The target is a STAS domain-containing protein from a Myxococcales bacterium, and the sequence used here may be just one domain of it.

Target sequence: MAGQVEIEARAYGPDSTPEEIAAIRSRLNLVDGKVLLWREMPVMSAFTVDLCFDKADELCRIHGCRVMIVDASTGTKPDAAGRRRIFERVSQLGGRLVHVALVIDANPLVRAAARFVQAGLPIGLSIHNTLEAAMEEVHRVDRG

The starting design is a three-helix minibinder of 63 residues: DEFFEEILERMRKSAKRFKENPDDKEALEAFEADLEELRKRTPELSDDEFYALIDFIYDIIFD

In silico complex, binder last:
């Protein structure tokens, strides 16, 4: 029985139903071969970050994924725990992934700060205003 | 680190200037200079400092 629960704009936690968990996990998928695509939920919590990154780790182990796109273009400001957990989980995947492309509405301030953060990370990081641009970049990196 | 908090506060002010006037190149240059100063003075950020910087970046994005 294939049901799809619509993701609400609220922080999901451990009391989520199996249907909600499945919907949350469906926000991270393989696309176009071996590209991990994570479409962030409107409200990110550490719980939802962990559900999606557990799936990402599984997919990397099975398929040898090297690149990831994080599409944050539709989100609201996530809480501090969710923000921190995202960076923790991306860093944990650094032994498998070589590049993360972030889709957000970026300005020169954000781009300058991202270059600073990138210098401290064990993986490549790029910022894009559109999913199309991010996809082009990850394919370029994956071929190289 | 007391200097880390001072640098972030300066960056918050220059970021506000730039968001109010995106043609204010001096504000952007001041922001970038503070990032460079941060890199020089704290070449290895503690975990707390790193996540404070991440929180700051998200504030710039969404506020």
């Amino acid at each position: 029985m294939a049901g799809q629960v619509e993701i609400e704009a609220r922080a999901y936690g451990p009391d989520s139903t199996p249907e909600e968990i499945a919907a949350i996990r469906s926000r991270l998928n393989l696309v176009d071969g071996k590209v991990l695509l994570w479409r962030e939920m409107p409200v990110m919590s550490a719980f939802t970050v962990d559900l999606c990154f557990d799936k990402a780790d599984e997919l990397c182990r099975i398929h040898g994924c090297r690149v990831m796109i994080v599409d944050a273009s539709t989100g609201t400001k996530p809480d501090a725990a969710g923000r921190r957990r995202i960076f923790e989980r991306v860093s944990q995947l650094g032994g498998r992934l070589v590049h993360v492309a972030l889709v957000i509405d970026a300005n020169p301030l954000v781009r300058a700060a991202a270059r600073f953060v990138q210098a401290g990370l064990p993986i490549g990081l790029s910022i894009h205003n559109t999913l199309e641009a991010a996809m082009e970049e990850v394919h370029r990196v994956d071929r190289g | 680190d007391e200097f880390f908090e001072e640098i972030l506060e300066r960056m918050r002010k220059s970021a506000k200037r730039f968001k109010e006037n995106p043609d204010d190149k001096e504000a952007l240059e001041a922001f970038e200079a503070d990032l460079e100063e941060l890199r020089k003075r704290t070449p290895e950020l503690s975990d707390d400092e790193f996540y404070a910087l991440i929180d700051f970046i998200y504030d710039i994005i969404f506020d």

The site combines a largely hydrophobic helical stretch of the target, P108 to V117, with a second helix bearing R83, R84 and F87, and the loop from T76 to P78. The binder meets it mainly with helices 2 and 3. All structures and binding effects here are computed predictions, not experimental findings.

Each candidate is compared with the parent sequence, the best design up to that point. Edits always refer to binder residues.

## Candidate 1

L38N+L45Q replaces two leucines, in helix 2 and the following loop, that both rest on the target's F116. The pair is predicted to impair binding. N38 only grazes the ring and Q45 makes no lasting contact, probably because polar amides are poor cover for an aromatic surface.

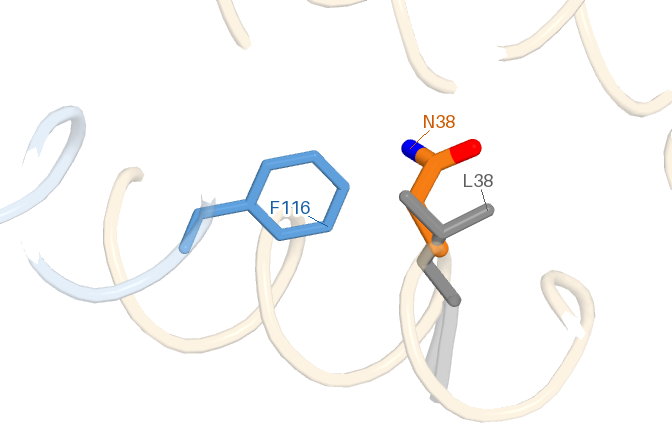
L38N beside target F116, with the old side chain gray, the new one orange and target residues blue. These views use one predicted model apiece and draw its polar contacts as dashes; the description keeps to bonds found in a majority of the models.

## Candidate 2

In F31Y+I61L+D63Q, the original F31 lies against target L109 and A112, I61 meets I104 and V110, and terminal D63 has no regular partner. The predicted loss is large. No reliable pose emerges, so contacts cannot tell us which edit is responsible.

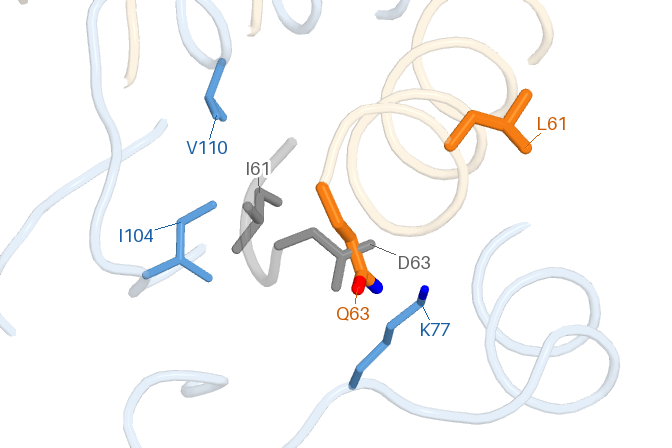
I61L and D63Q overlaid on the parent's pose, with target K77, I104 and V110.

## Candidate 3

L53K+Y58V+I61Y changes three helix 3 residues: L53 touches target F116, Y58 touches P78 and R83, and I61 touches I104 and V110. Predicted affinity falls sharply, and the binder cannot be placed with confidence. A charge or hydroxyl against nonpolar surface could be costly, as could losing the ring at 58.

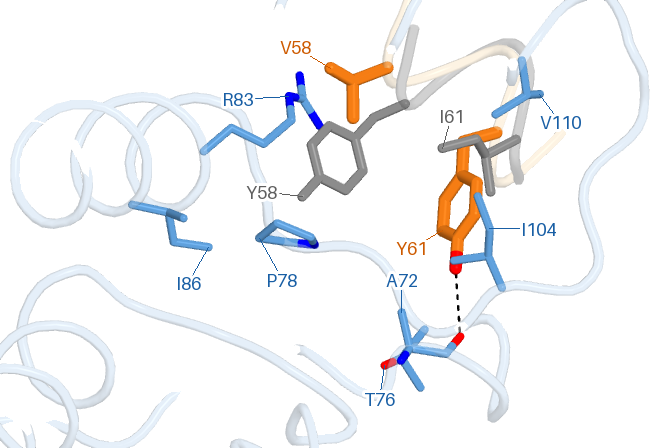
I61Y and Y58V with target A72, T76, P78, R83, I86, I104 and V110.

## Candidate 4

F18M+L53S+I61L alters helix 1's contact with target P108 and L109, along with L53 on F116 and I61 on I104 and V110. It comes out far behind in the prediction, again without a dependable pose. Serine gives up most of a hydrophobic side chain, but the three effects cannot be separated.

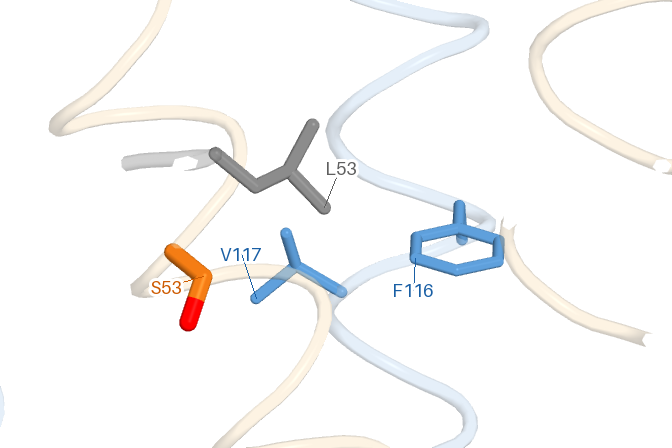
L53S overlaid on the parent's pose, near target F116 and V117.

## Candidate 5

I61F puts an aromatic ring where isoleucine meets target I104 and V110. The modelled interaction gets stronger. F61 keeps both contacts and adds L102, A113 and A114, while the binder's F62 picks up A72. The ring seems to fill a hydrophobic pocket that isoleucine only partly occupies. This becomes the parent sequence.

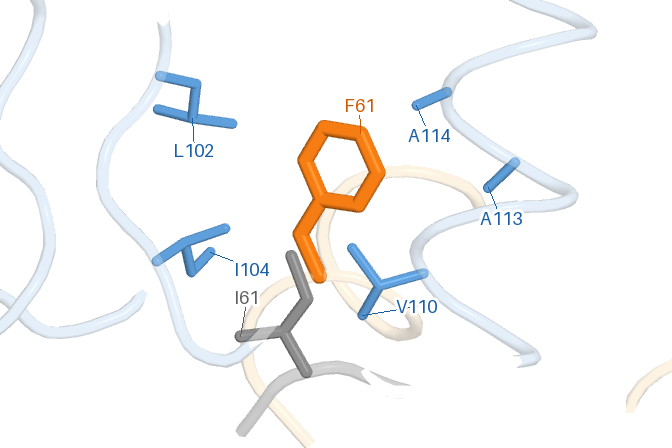
I61F among target L102, I104, V110, A113 and A114.

## Candidate 6

R39L+I57E edits R39, which leans on target F116, and I57, which covers A113, F116 and V117. The result is a predicted loss. L39 still reaches F116, but E57 loses A113, and F61 trades L102 for V117. A carboxylate on this nonpolar patch is the likelier culprit, though it is not tested alone.

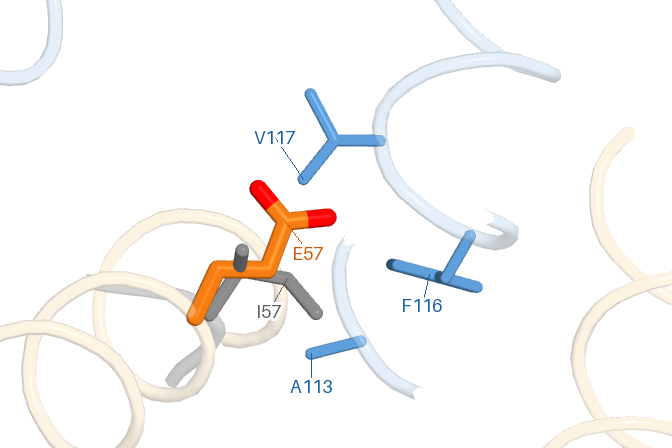
I57E beside target A113, F116 and V117.

## Candidate 7

L53V shortens a helix 3 side chain that contacts target F116. Predicted affinity drops steeply, and no convincing pose is found. Valine has less reach and suits helices less well, which may matter in this parent, but there are no contacts to confirm it.

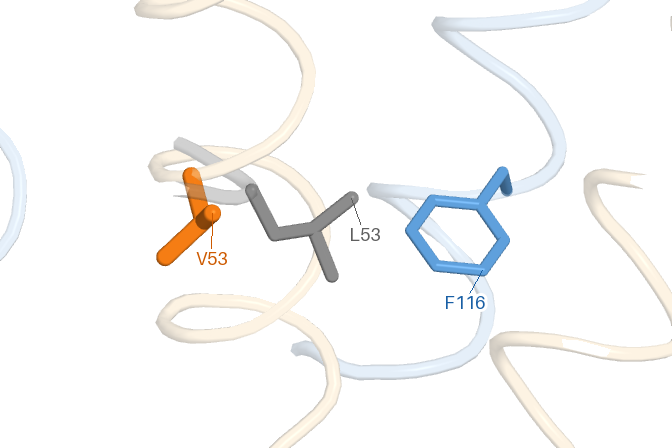
L53V overlaid on the parent's pose, next to target F116.

## Candidate 8

F31Y+T42I+F62Y involves F31 on target L109 and A112, T42 at the fringe of F116, and F62 against A72 and the loop from G75 to P78. Together they are predicted to improve binding.

Both tyrosines keep the old packing and add a hydrogen bond, Y31 to the backbone of L109 and Y62 to target E40, while I42 settles against F116. Any of these could contribute, and all three edits enter the parent sequence. Evidently Y31, also present in candidate 2, is acceptable in this setting.

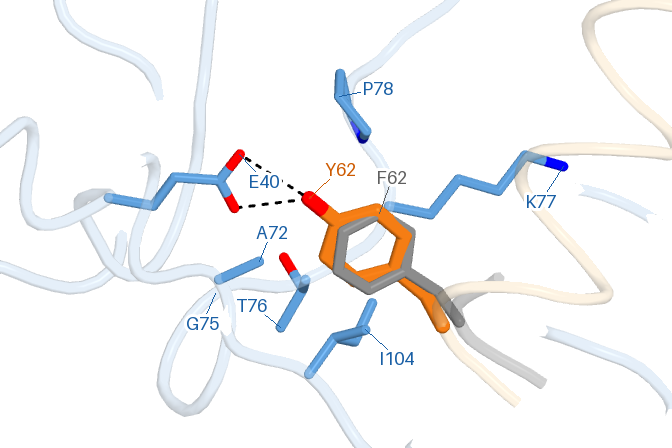
F62Y with target E40, A72, G75, T76, K77, P78 and I104.

## Candidate 9

R39M+F50W changes R39, on target F116, and F50, on F87. The modelled interaction gets weaker. M39 retains its contact and W50 spans both target rings, but the binder's L38 loses F116. The bulky indole may disturb the packing there, or the arginine may be missed.

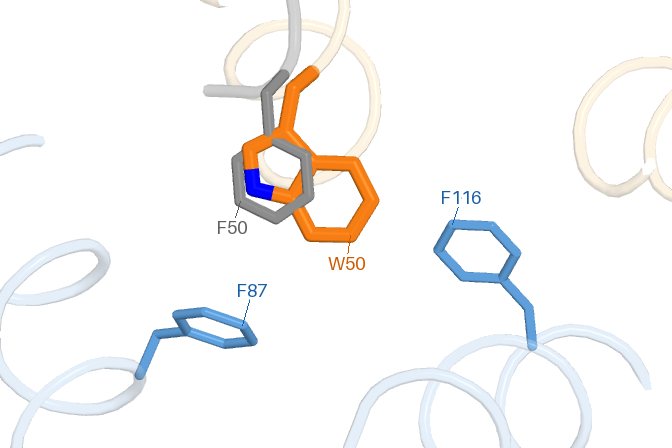
F50W with target F87 and F116.

## Candidate 10

I42V removes a single carbon from a helix 2 side chain touching target F116. This is predicted to impair binding severely, leaving no trustworthy pose. Isoleucine's reach may matter, since the similarly short threonine hardly met F116. Yet earlier parents docked with threonine, so the size of the loss is unexplained.

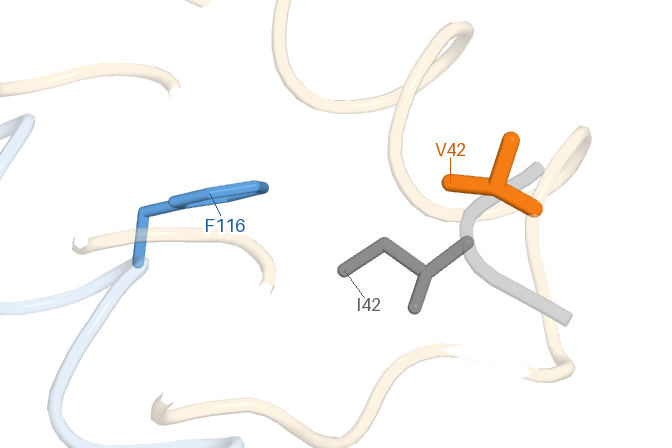
I42V overlaid on the parent's pose, beside target F116.

## Candidate 11

E32Q+F61M edits E32, which forms a salt bridge with target R115, and F61, in the pocket between L102 and A114. The candidate comes out behind in the prediction. Q32 loses the bridge and just brushes A112, while M61 retains only I104. The binder's D55 also loses its bridge to K77. Both lost charge pairing and an underfilled pocket are plausible causes.

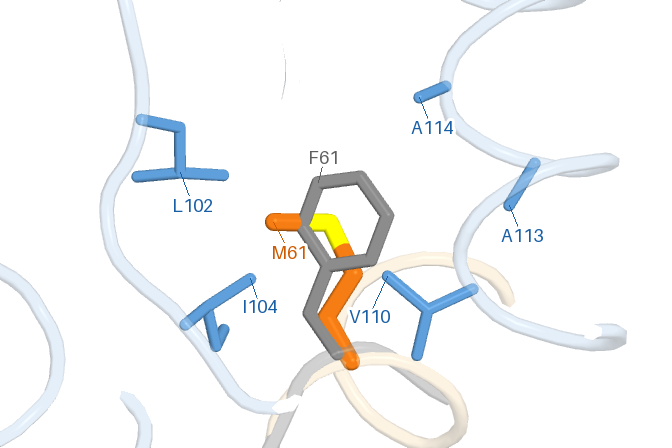
F61M with target L102, I104, V110, A113 and A114.

## Candidate 12

L35M replaces a helix 2 leucine seated on target A112 and F116. Predicted affinity falls. M35 exchanges A112 for A113, and the binder's L38 comes off F116. Branched leucine probably fits this shallow surface better than a longer, more flexible chain.

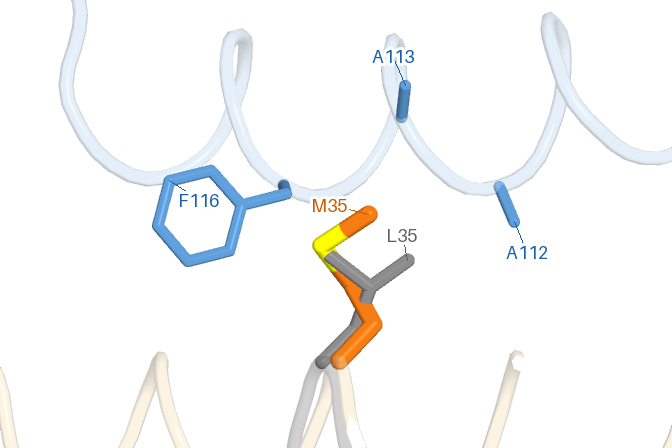
L35M against target A112, A113 and F116.

## Candidate 13

E32K+D55N changes two acids, E32 paired with target R115 and D55 paired with K77 and R83. A large predicted loss follows. Neither new residue holds a contact, the pose shifts, and binder A15, L28 and Y31 lose packing against L109, P108 and A112, respectively. The salt bridges likely help position the binder, and K32 may also repel R115.

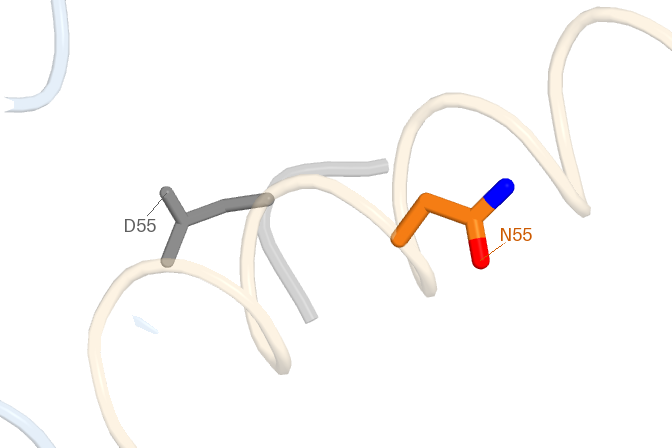
D55N with the parent overlaid on the candidate's pose, and no target residue near enough to draw.

## Candidate 14

F18Y+K25M+L53V involves F18 on target P108 and L109, K25 with no consistent contact, and L53 on F116. Predicted binding is essentially unchanged, and the parent sequence stays.

Y18 and V53 keep the old contacts and M25 makes none. Elsewhere, binder L35 and R39 gain packing while D55 loses its bridge to K77. Valine is tolerated here, unlike in candidate 7, so its effect depends on context. Perhaps I42 now helps cover F116, though other residues differ too.

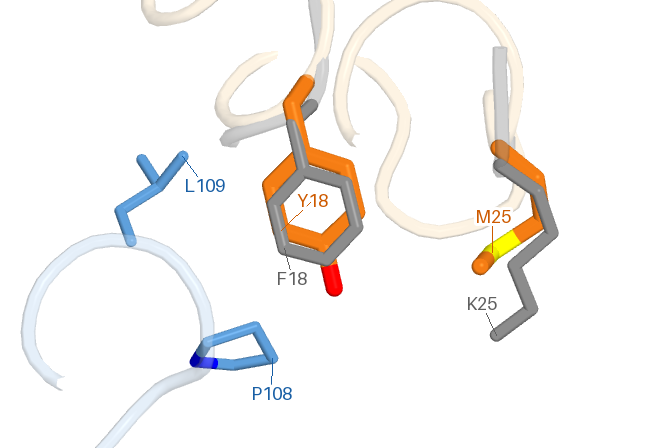
F18Y and K25M, shown with target P108 and L109.

## Candidate 15

L28H+L35V+D59E alters L28 on target P108, L35 on A112 and F116, and D59, which pairs with K77. The modelled interaction gets much weaker. The binder adopts another pose, with H28 and V35 lacking stable contacts and E59 pairing with R84. Losing two leucines may unseat helix 2, and the new bridge does not make up for the changes.

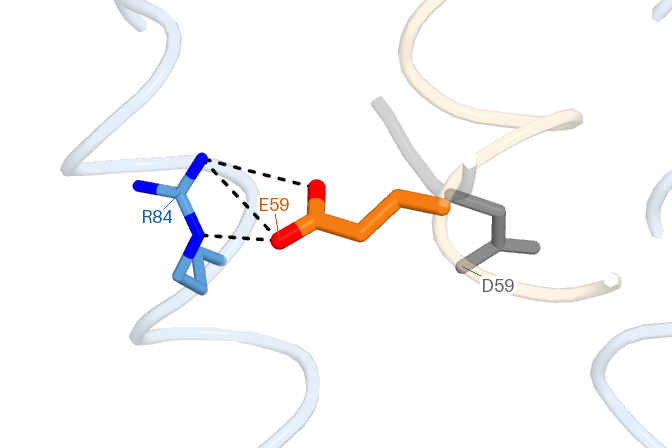
D59E and target R84, with the parent overlaid on the candidate's pose.

## Candidate 16

Y51W+Y58F replaces two helix 3 tyrosines, Y51 on target R84 and Y58 on K77, P78 and R83. The pair brings a predicted gain. W51 extends to F87 and F58 adds I86, both keeping the earlier contacts. Binder Y62 now packs against E40 as well, although L38 loses F116. A broader ring at 51 and a less polar one at 58 may both suit this helix. Both edits pass into the parent sequence.

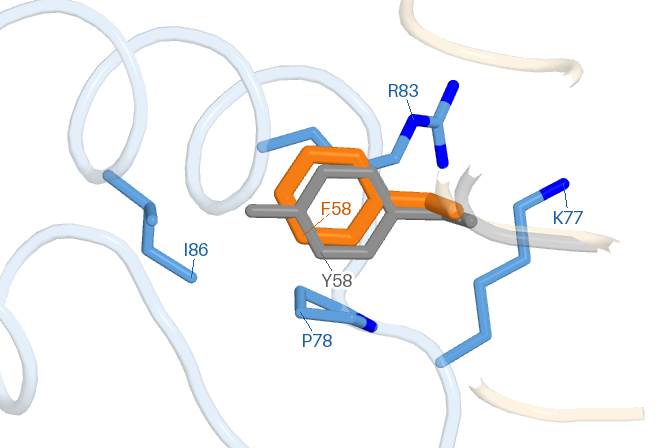
Y58F with target K77, P78, R83 and I86.

## Candidate 17

Y62R replaces the tyrosine that hydrogen-bonds to target E40 and lies against A72 and G75 to P78. Predicted affinity falls a long way, and the pose becomes uncertain. Arginine could in principle pair with E40, but it probably cannot replace the ring's packing, and it brings positive charge near K77.

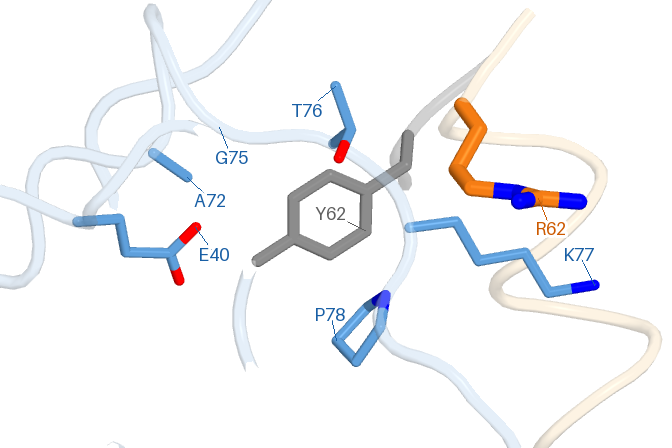
Y62R overlaid on the parent's pose, with target E40, A72 and G75 to P78.

## Candidate 18

L35M+F58Y edits L35, on target A112 and F116, and F58, on K77, P78, R83 and I86. It is predicted to impair binding. M35 again swaps A112 for A113, Y58 loses I86, and binder Y62 loses its packing on E40. L35M alone was already unfavorable in candidate 12, so the hydroxyl's share is uncertain.

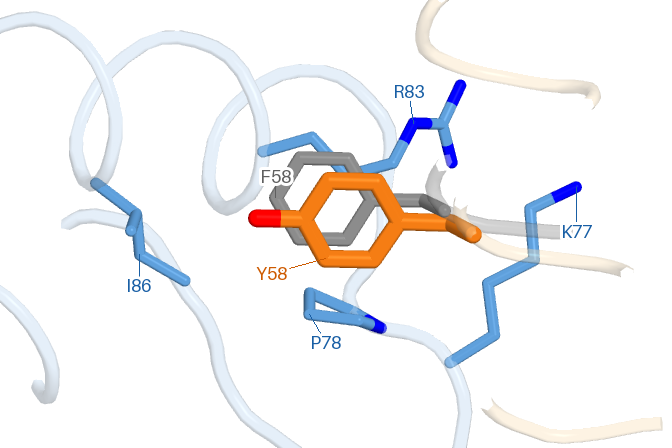
F58Y beside target K77, P78, R83 and I86.

## What the target wants

The best design is candidate 16, which carries F31Y+T42I+Y51W+Y58F+I61F+F62Y. It comes out far ahead of the start in the prediction, with a confidently modelled interface.

Final sequence: DEFFEEILERMRKSAKRFKENPDDKEALEAYEADLEELRKRIPELSDDEFWALIDFIFDIFYD

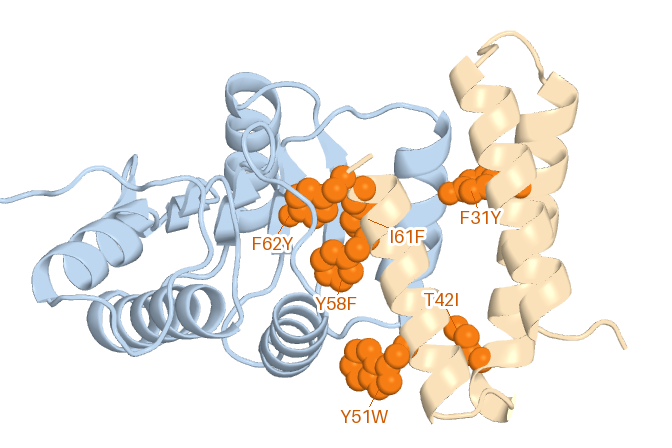
The final complex, with the target pale blue, the binder pale orange and side chains that differ from the start as orange spheres.

The predictions favor an aromatic face on binder helix 3. The clearest case is F61, filling the target pocket of L102, I104, V110, A113 and A114. Position 62 needs a ring against the G75 to P78 loop, with tyrosine also reaching E40. W51 and F58, supported as a pair, join F50 and I54 in covering the helix from R83 to F87.

Around target F116, the predictions favor well-fitted aliphatic side chains: L35, I42 and I57, with leucine the safer choice at 53. Binder F18, L28 and Y31 cover P108 and L109, and Y31 adds a backbone hydrogen bond. At the edges, acidic E32, D55 and D59 complement target R115, R83 and K77.

The predictions argue against methionine at 35, valine at 42 and arginine at 62. On the less direct evidence of combined edits, they also discourage polar or charged replacements around F116, a smaller side chain at 61, and removing the negative charges at 32 and 55.